# Designing a nanobody against a bacterial thioesterase domain-containing protein

Target sequence: MTRHDATRINAPRPPPRRIWKQPSDLHTIAILAQGTLGEHLGIRFTEIGPDFLRASMPVDVRTRQPFGRLHGGASCALTEEIASMASWLCLSDPDQEAAVGIQISANHLRGKESGEVTATARPLHLGRSTHVWDVQIEDENQRPLCVARLTLAIIRQASVADTLSDIRPPP

Starting nanobody, numbered sequentially along the chain: QVQLVESGGGLVQPGGRLRLSCAASGFKNDIDAMQWYRQSPGTERELVAAIIIKDGKTDYGDSVKGRFTISRDNAKTTVYLEMNSLKPEDTATYYCSALQKPKFYWGRGTQVTVSS

Co-folded model of the target and the binder:
Amino acid sequence: MTRHDATRINAPRPPPRRIWKQPSDLHTIAILAQGTLGEHLGIRFTEIGPDFLRASMPVDVRTRQPFGRLHGGASCALTEEIASMASWLCLSDPDQEAAVGIQISANHLRGKESGEVTATARPLHLGRSTHVWDVQIEDENQRPLCVARLTLAIIRQASVADTLSDIRPPP
Amino acid sequence: QVQLVESGGGLVQPGGRLRLSCAASGFKNDIDAMQWYRQSPGTERELVAAIIIKDGKTDYGDSVKGRFTISRDNAKTTVYLEMNSLKPEDTATYYCSALQKPKFYWGRGTQVTVSS
Repeated sequence: MTRHDATRINAPRPPPRRIWKQPSDLHTIAILAQGTLGEHLGIRFTEIGPDFLRASMPVDVRTRQPFGRLHGGASCALTEEIASMASWLCLSDPDQEAAVGIQISANHLRGKESGEVTATARPLHLGRSTHVWDVQIEDENQRPLCVARLTLAIIRQASVADTLSDIRPPP
Repeated sequence: QVQLVESGGGLVQPGGRLRLSCAASGFKNDIDAMQWYRQSPGTERELVAAIIIKDGKTDYGDSVKGRFTISRDNAKTTVYLEMNSLKPEDTATYYCSALQKPKFYWGRGTQVTVSS
């Protein structure tokens, strides 16, 4: 093995490229989340990195299952919330495009009885018609509680502009 | 039909003050929130201030806390940005935005230049 090969093996990863196309700030995201399921569950967005989104969710009466541990369904709701918001931030034209969840899978690996969990969404695929997100849900010690995946279809909404173009042809 | 019209930009010395206004018109339904964003050439647009129209709750970007104040008129159709203790770093185009969930509307922007 040469010095160049050893250097490449141990070289720091290049900085991640920014994936967000919408103005990305936690205040705007929080406003968008008002009056939604995520708000009722206590989900809060906590960090926006260049290629990831992070949110917390409490483990309390809102999110517990009957035996006092975090409900698997609440973890799925957290997955849906964080990945759908991340997809929206990646849209080129949210006036004419919508990201719609079409498949979720989750493996619930460990229980948690109190405190908070943290979800991190990272992209697996950001295509023109499909987004796929990997979502890891962890405890305060970064121990995995749930590993999940959300697939969204990117659909083009019929717009008022398209309708008006049909009745007012261009010159 | 929907319009956001910014005004009040201009040239001001460091330490100076400006008041920006944004008049919203043509909205058929209530606006959920209004915001000020700013952008300098070569940078990304950043949040300056936000106000939730119904209850008046405000929020600010870290770089302007304590110097800028967002407010609204009684008719809830105009928002203001009072900018005090202006610094050269505040030089930017300031954009008004209105959120009518899930859609954002944008004004054309008004220039603020802080220079000796």

All structures and binding effects here are computed predictions, not measurements.

## Leu99→Phe/Lys101→His/Phe104→Arg

Do these CDR3 mutations make the nanobody a weaker binder?

Prediction: Yes, far weaker, and the starting design remains the incumbent. Its Leu99, Lys101 and Phe104 together cover target Thr28, Ile31, Leu32 and Trp88, a largely hydrophobic helical patch. The variant has no reliable pose, so no single mutation can be blamed.

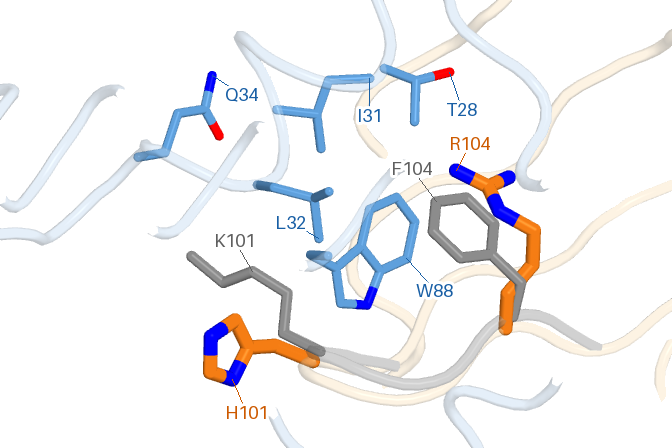
Phe104→Arg and Lys101→His are overlaid on the earlier pose near target Thr28, Leu32 and Trp88, with old side chains gray, new ones orange and target residues blue. The close-ups each come from a single predicted structure, whose polar contacts are dashed; the text follows the consensus of the predictions, so the two can differ.

## Ile52→Leu/Asp59→Leu/Phe104→Tyr

Is this variant worth pursuing for binding?

Prediction: No, it binds worse. In CDR2, Ile52 only grazes target Gln34, but Asp59 hydrogen-bonds to target His27, which a leucine side chain cannot do. Tyr104 also adds a hydroxyl to a ring that lies against the hydrophobic patch. Either could hurt, but the pose is too uncertain to tell.

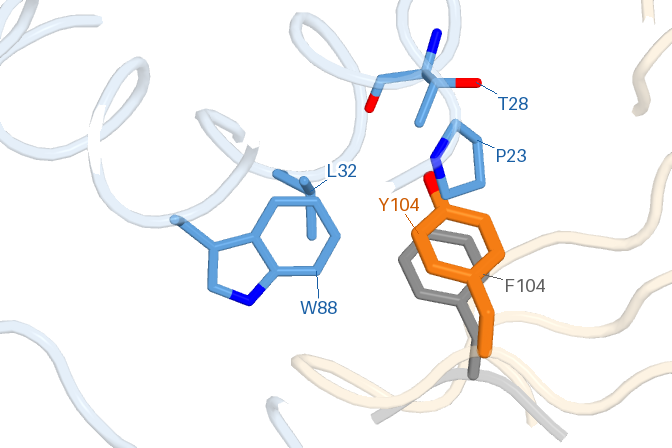
Phe104→Tyr is shown with target Thr28, Leu32 and Trp88.

## Ala33→Arg/Ile52→Leu/Lys103→Gln

How do these mutations change binding?

Prediction: They erode it. CDR1's small Ala33 sits against target Ile31, where arginine may not fit. In CDR3, neutral glutamine cannot keep Lys103's salt bridge to target Asp95. No dependable pose emerges to test either idea.

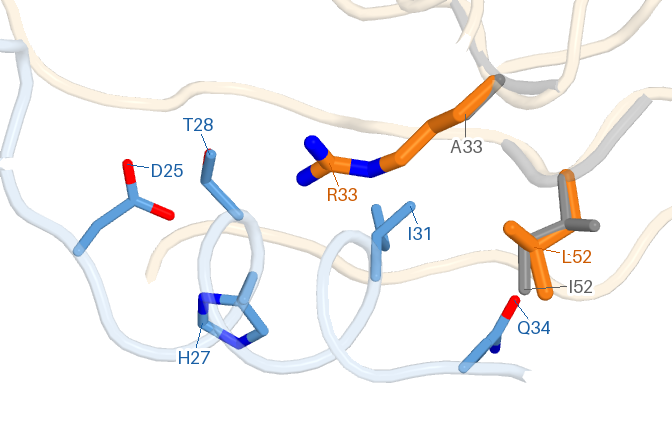
Ala33→Arg and Ile52→Leu are overlaid on the earlier pose near target His27, Ile31 and Gln34.

## Ala33→Leu/Leu99→Tyr/Phe104→Asn

What is this combination likely to do to binding?

Prediction: Diminish it greatly. Both Ala33 and Leu99 touch target Ile31, and enlarging them may crowd it, while Asn104 gives up the ring that meets target Leu32 and Trp88. The model cannot place this variant confidently.

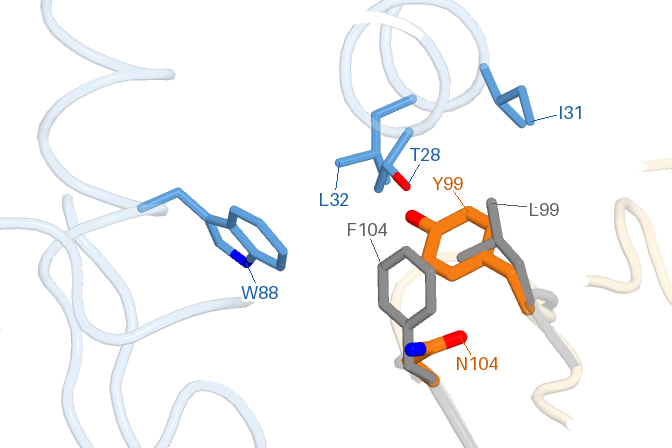
Leu99→Tyr and Phe104→Asn are overlaid on the earlier pose near target Ile31, Leu32 and Trp88.

## Asn29→Phe/Gly56→Asp/Phe104→Arg

Does the nanobody bind better with these mutations?

Prediction: Yes, far better, and this design becomes the incumbent. Arg104 keeps phenylalanine's contact with target Trp88 and adds hydrogen bonds to target Gln22 and Thr28. Arginine can both lie against a ring and donate hydrogen bonds, which may suit this mixed surface. In CDR1, Phe29 meets target Arg168, where asparagine had no stable contact, while CDR2 position 56 still has none.

The pose shifts: binder Arg45 reaches target Pro23, and Leu99 and the Pro102 backbone engage target Trp88. No one mutation can take the credit, and Arg104 also appears in the much weaker first design, so context matters.

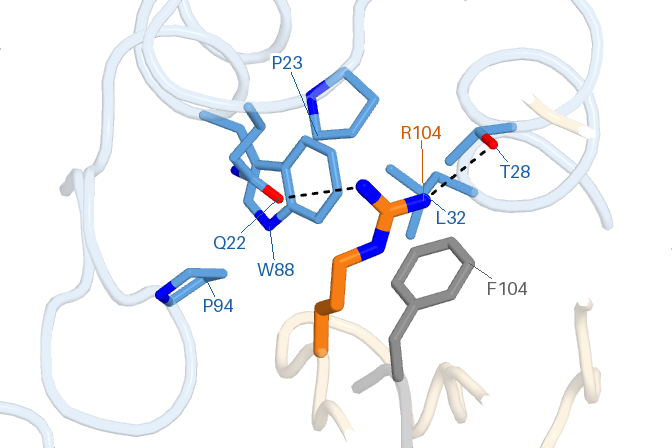
Phe104→Arg is shown with target Gln22, Thr28 and Trp88.

## Arg104→His

Relative to the incumbent, is this variant tighter or looser?

Prediction: Looser. Histidine only brushes target Thr28, giving up arginine's hydrogen bonds and its contact with target Trp88, probably for lack of reach. The nanobody shifts, gaining packing on target His27 but losing Asp59's hydrogen bond to it.

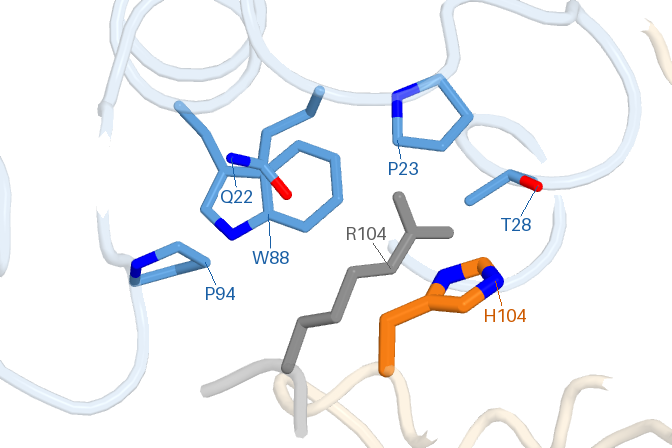
Arg104→His is shown with target Gln22, Thr28 and Trp88.

## Asp32→Gly/Ile52→Phe/Tyr105→Phe

Do these mutations weaken binding?

Prediction: Yes. The incumbent's Ile52 rests on target Ile31, whereas Phe52 merely skims target Gln34. CDR1 position 32 has no lasting contact either way, and CDR3 position 105 still touches target Asp95 without its hydroxyl. Arg104 also loses its hydrogen bond to target Gln22, so the cost may be partly indirect.

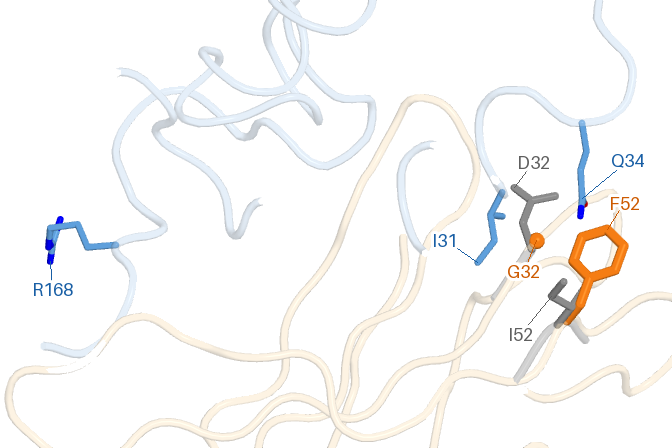
Ile52→Phe and Asp32→Gly are shown with target Ile31, Gln34 and Arg168.

## Gln35→Asn

Is this variant worth pursuing for binding?

Prediction: No, it binds far worse. CDR1's Gln35 hydrogen-bonds to target Thr28, and the same amide on a shorter side chain apparently falls short. The pose shifts, and although Lys103 gains a salt bridge to target Asp95, binder Ala33, Arg45 and Leu99 lose their respective contacts with target Ile31, Pro23 and Trp88.

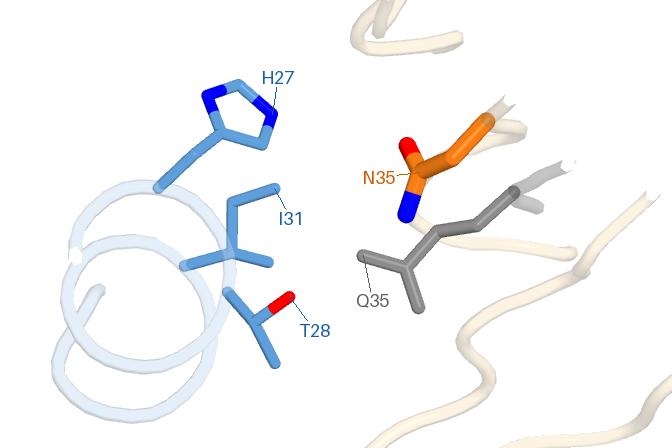
Gln35→Asn is shown with target His27, Thr28 and Ile31.

## Phe29→Ile/Asp32→Ile/Ile52→Phe

How do these mutations change binding?

Prediction: They erode it sharply. Ile29 loses phenylalanine's contact with target Arg168. Ile32 gains one with target Ile31, which Phe52 also touches, but the pose moves and CDR3 pays: Leu99 and Arg104 leave target Trp88, and Tyr105 leaves target Asp95. The added packing seems a poor exchange.

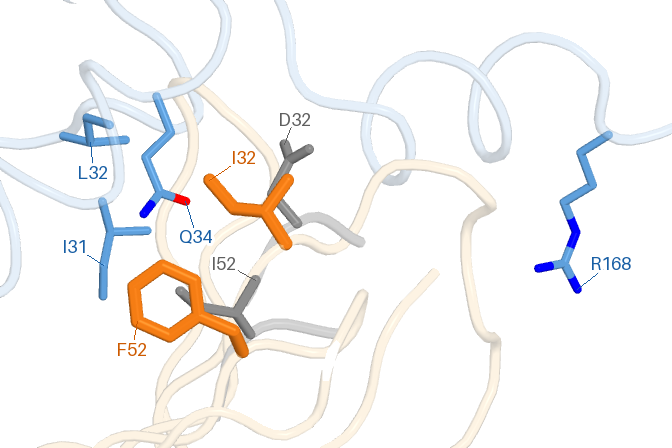
Ile52→Phe and Asp32→Ile are shown with target Ile31, Gln34 and Arg168.

## Gln35→His

What is this mutation likely to do to binding?

Prediction: Diminish it greatly. Histidine, like asparagine, misses the hydrogen bond to target Thr28. Binder Lys101 gains contact with target Ile31, but Ala33, Arg45 and Leu47 lose packing. Polarity alone seems insufficient here, and glutamine's reach and flexibility probably matter.

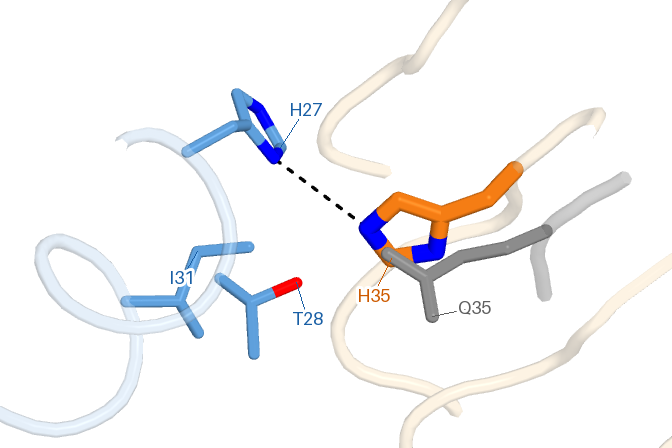
Gln35→His is shown with target His27, Thr28 and Ile31.

## Asp32→Tyr

Does the nanobody bind better with this mutation?

Prediction: No, about the same, so the incumbent stays. Aspartate has no stable contact, whereas tyrosine lies against target Ile31 and hydrogen-bonds to target Gln34. The pose shifts, and Arg104 reaches target Pro94. These contacts do not explain the unchanged outcome: a richer interface need not be a tighter one.

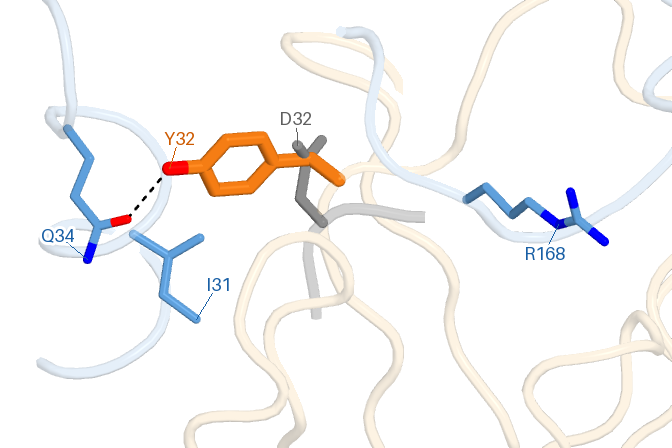
Asp32→Tyr is shown with target Ile31, Gln34 and Arg168.

## Lys28→Val

Relative to the incumbent, is this variant tighter or looser?

Prediction: Tighter, and it becomes the incumbent. Neither side chain at this CDR1 position holds a contact with the target, so contacts offer no explanation. An effect on loop shape or charge is possible.

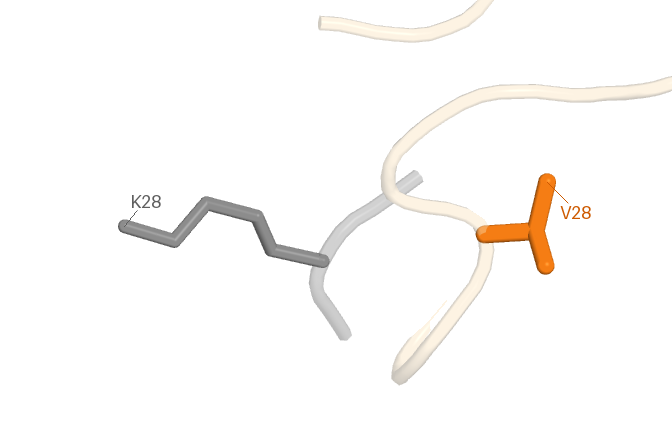
Lys28→Val is shown with the old binder overlaid on the new pose and no target residue near enough to draw.

## Lys101→Gly/Pro102→Ala/Arg104→Tyr

Do these CDR3 mutations weaken binding?

Prediction: Yes, greatly, and no reliable pose emerges. In the incumbent, Lys101 touches target Leu32 and hydrogen-bonds to the target Gln34 backbone, while Pro102's backbone bonds to target Trp88. Glycine and alanine may loosen the loop, and tyrosine may be unable to reproduce Arg104's bonds to target Gln22 and Thr28.

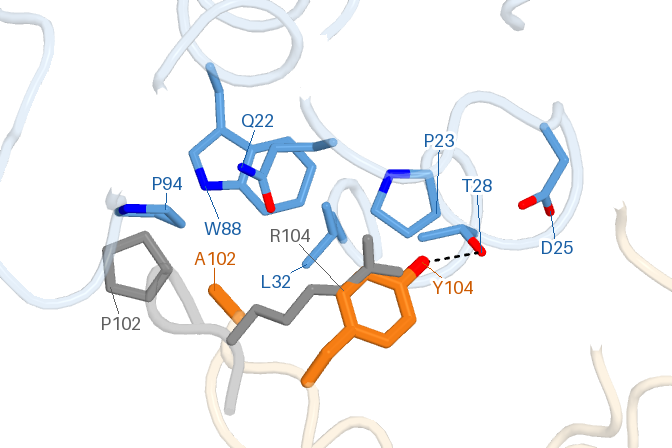
Arg104→Tyr and Pro102→Ala are shown with target Gln22, Thr28 and Trp88.

## Leu99→Ala/Lys101→Arg/Tyr105→His

Is this variant worth pursuing for binding?

Prediction: No, it binds far worse. Leu99 spans target Thr28, Ile31 and Trp88, and alanine would probably leave a gap. The mutations also disturb Lys101 beside target Leu32 and Tyr105 beside target Asp95. With the pose uncertain, their shares cannot be separated.

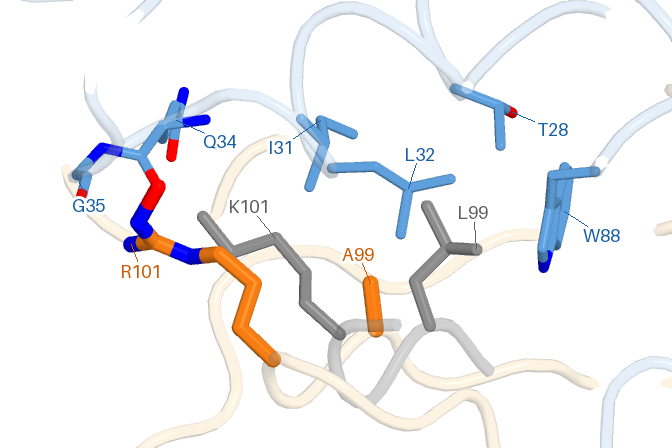
Lys101→Arg and Leu99→Ala are shown with target Ile31, Leu32, Gln34 and Trp88.

## Lys101→Gly/Pro102→Ala/Lys103→Arg

How do these mutations change binding?

Prediction: They boost it, giving a new incumbent. Gly101 surrenders lysine's hydrogen bond and scarcely touches target Leu32, while Ala102 keeps the backbone bond to target Trp88. Where Lys103 simply rests on target Asp95, arginine also touches target Gln157 and hydrogen-bonds to the backbones of target Asp95 and Ala158. Arg104's backbone now pairs with those of target Pro94 and Asp95.

A more flexible CDR3 may be settling against these loops. Gly101 and Ala102 also appear in the much weaker Tyr104 design, so their value seems to depend on their neighbors.

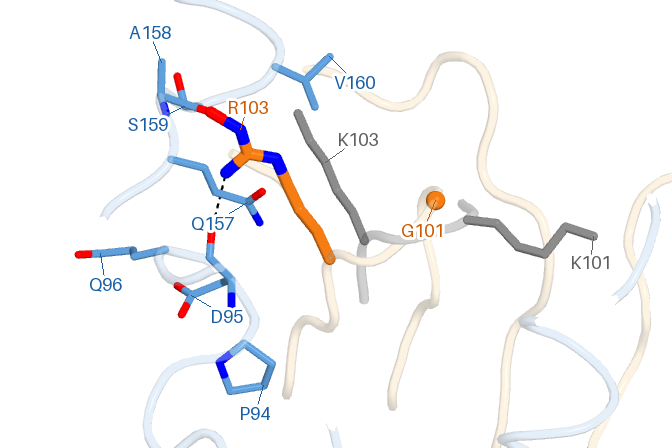
Lys103→Arg and Lys101→Gly are shown with target Asp95, Gln157 and Ala158.

## Ala33→Phe/Gln35→Ser/Leu99→Val

What is this combination likely to do to binding?

Prediction: Diminish it greatly. The nanobody docks differently, with Phe33 on target Pro23 and Thr28 instead of alanine's partner, Ile31. Ser35 lacks the hydrogen bond to target Thr28, and Val99 loses leucine's hold on the hydrophobic patch. The original fit probably depends on these side chains' sizes.

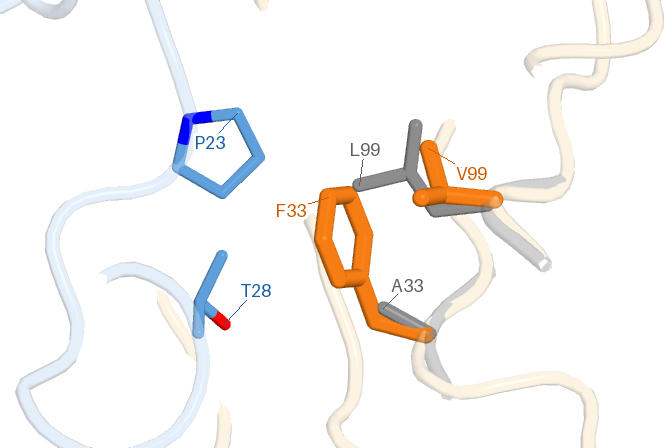
Leu99→Val and Ala33→Phe are shown near target Pro23 and Thr28, with the old binder overlaid on the new pose.

## Gly101→Pro/Arg104→Gln/Tyr105→Val

Does the nanobody bind better with these mutations?

Prediction: No, far worse, with no trustworthy pose. Proline may restrict the backbone that glycine frees. Glutamine lacks the reach Arg104 uses between target Gln22, Trp88 and Pro94, and valine removes the ring lying against target Asp95.

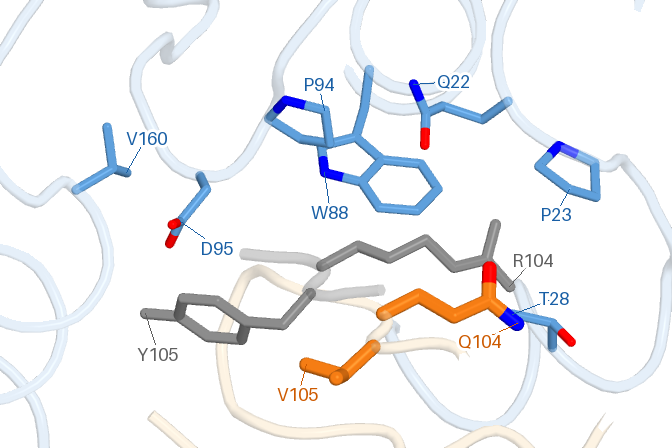
Arg104→Gln and Tyr105→Val are shown with target Gln22, Trp88, Pro94 and Asp95.

## What this target wants from a binder

The best design carries Lys28→Val/Asn29→Phe/Gly56→Asp/Lys101→Gly/Pro102→Ala/Lys103→Arg/Phe104→Arg. It has a confidently modelled interface and is predicted to bind far better than the start.

Final sequence: QVQLVESGGGLVQPGGRLRLSCAASGFVFDIDAMQWYRQSPGTERELVAAIIIKDDKTDYGDSVKGRFTISRDNAKTTVYLEMNSLKPEDTATYYCSALQGARRYWGRGTQVTVSS

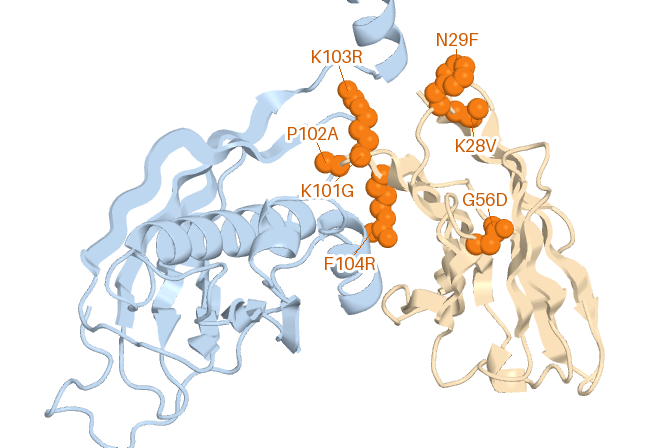
The final complex shows the target in pale blue, the binder in pale orange and side chains that differ from the start as orange spheres.

Against the target's helices, the predictions favor a small Ala33 at Ile31, a Gln35 that reaches Thr28, and a medium-sized hydrophobic Leu99 across Thr28, Ile31 and Trp88. Only Gln35 is tested alone.

In CDR3, they favor long hydrogen-bond donors: Arg104 spanning target Gln22, Trp88 and Pro94, and Arg103 reaching the target backbone at Asp95 and Ala158. These work alongside Gly101, Ala102 and an aromatic Tyr105. Valine at binder position 28 helps for reasons unknown.

The rest of the modelled interface is unchanged in sequence. Binder Asp59 hydrogen-bonds to target His27. In the framework, which is never mutated, Tyr37 bonds to target Asp25 and Thr28, Glu44 forms a salt bridge with target Arg18, Leu47 covers target Asp25 and His27, and Arg45 and Trp106 flank target Pro23.

The predictions argue most directly against replacing binder Gln35 or Arg104. From combined mutations only, they also discourage enlarging Ala33, resizing Leu99 or changing Ile52.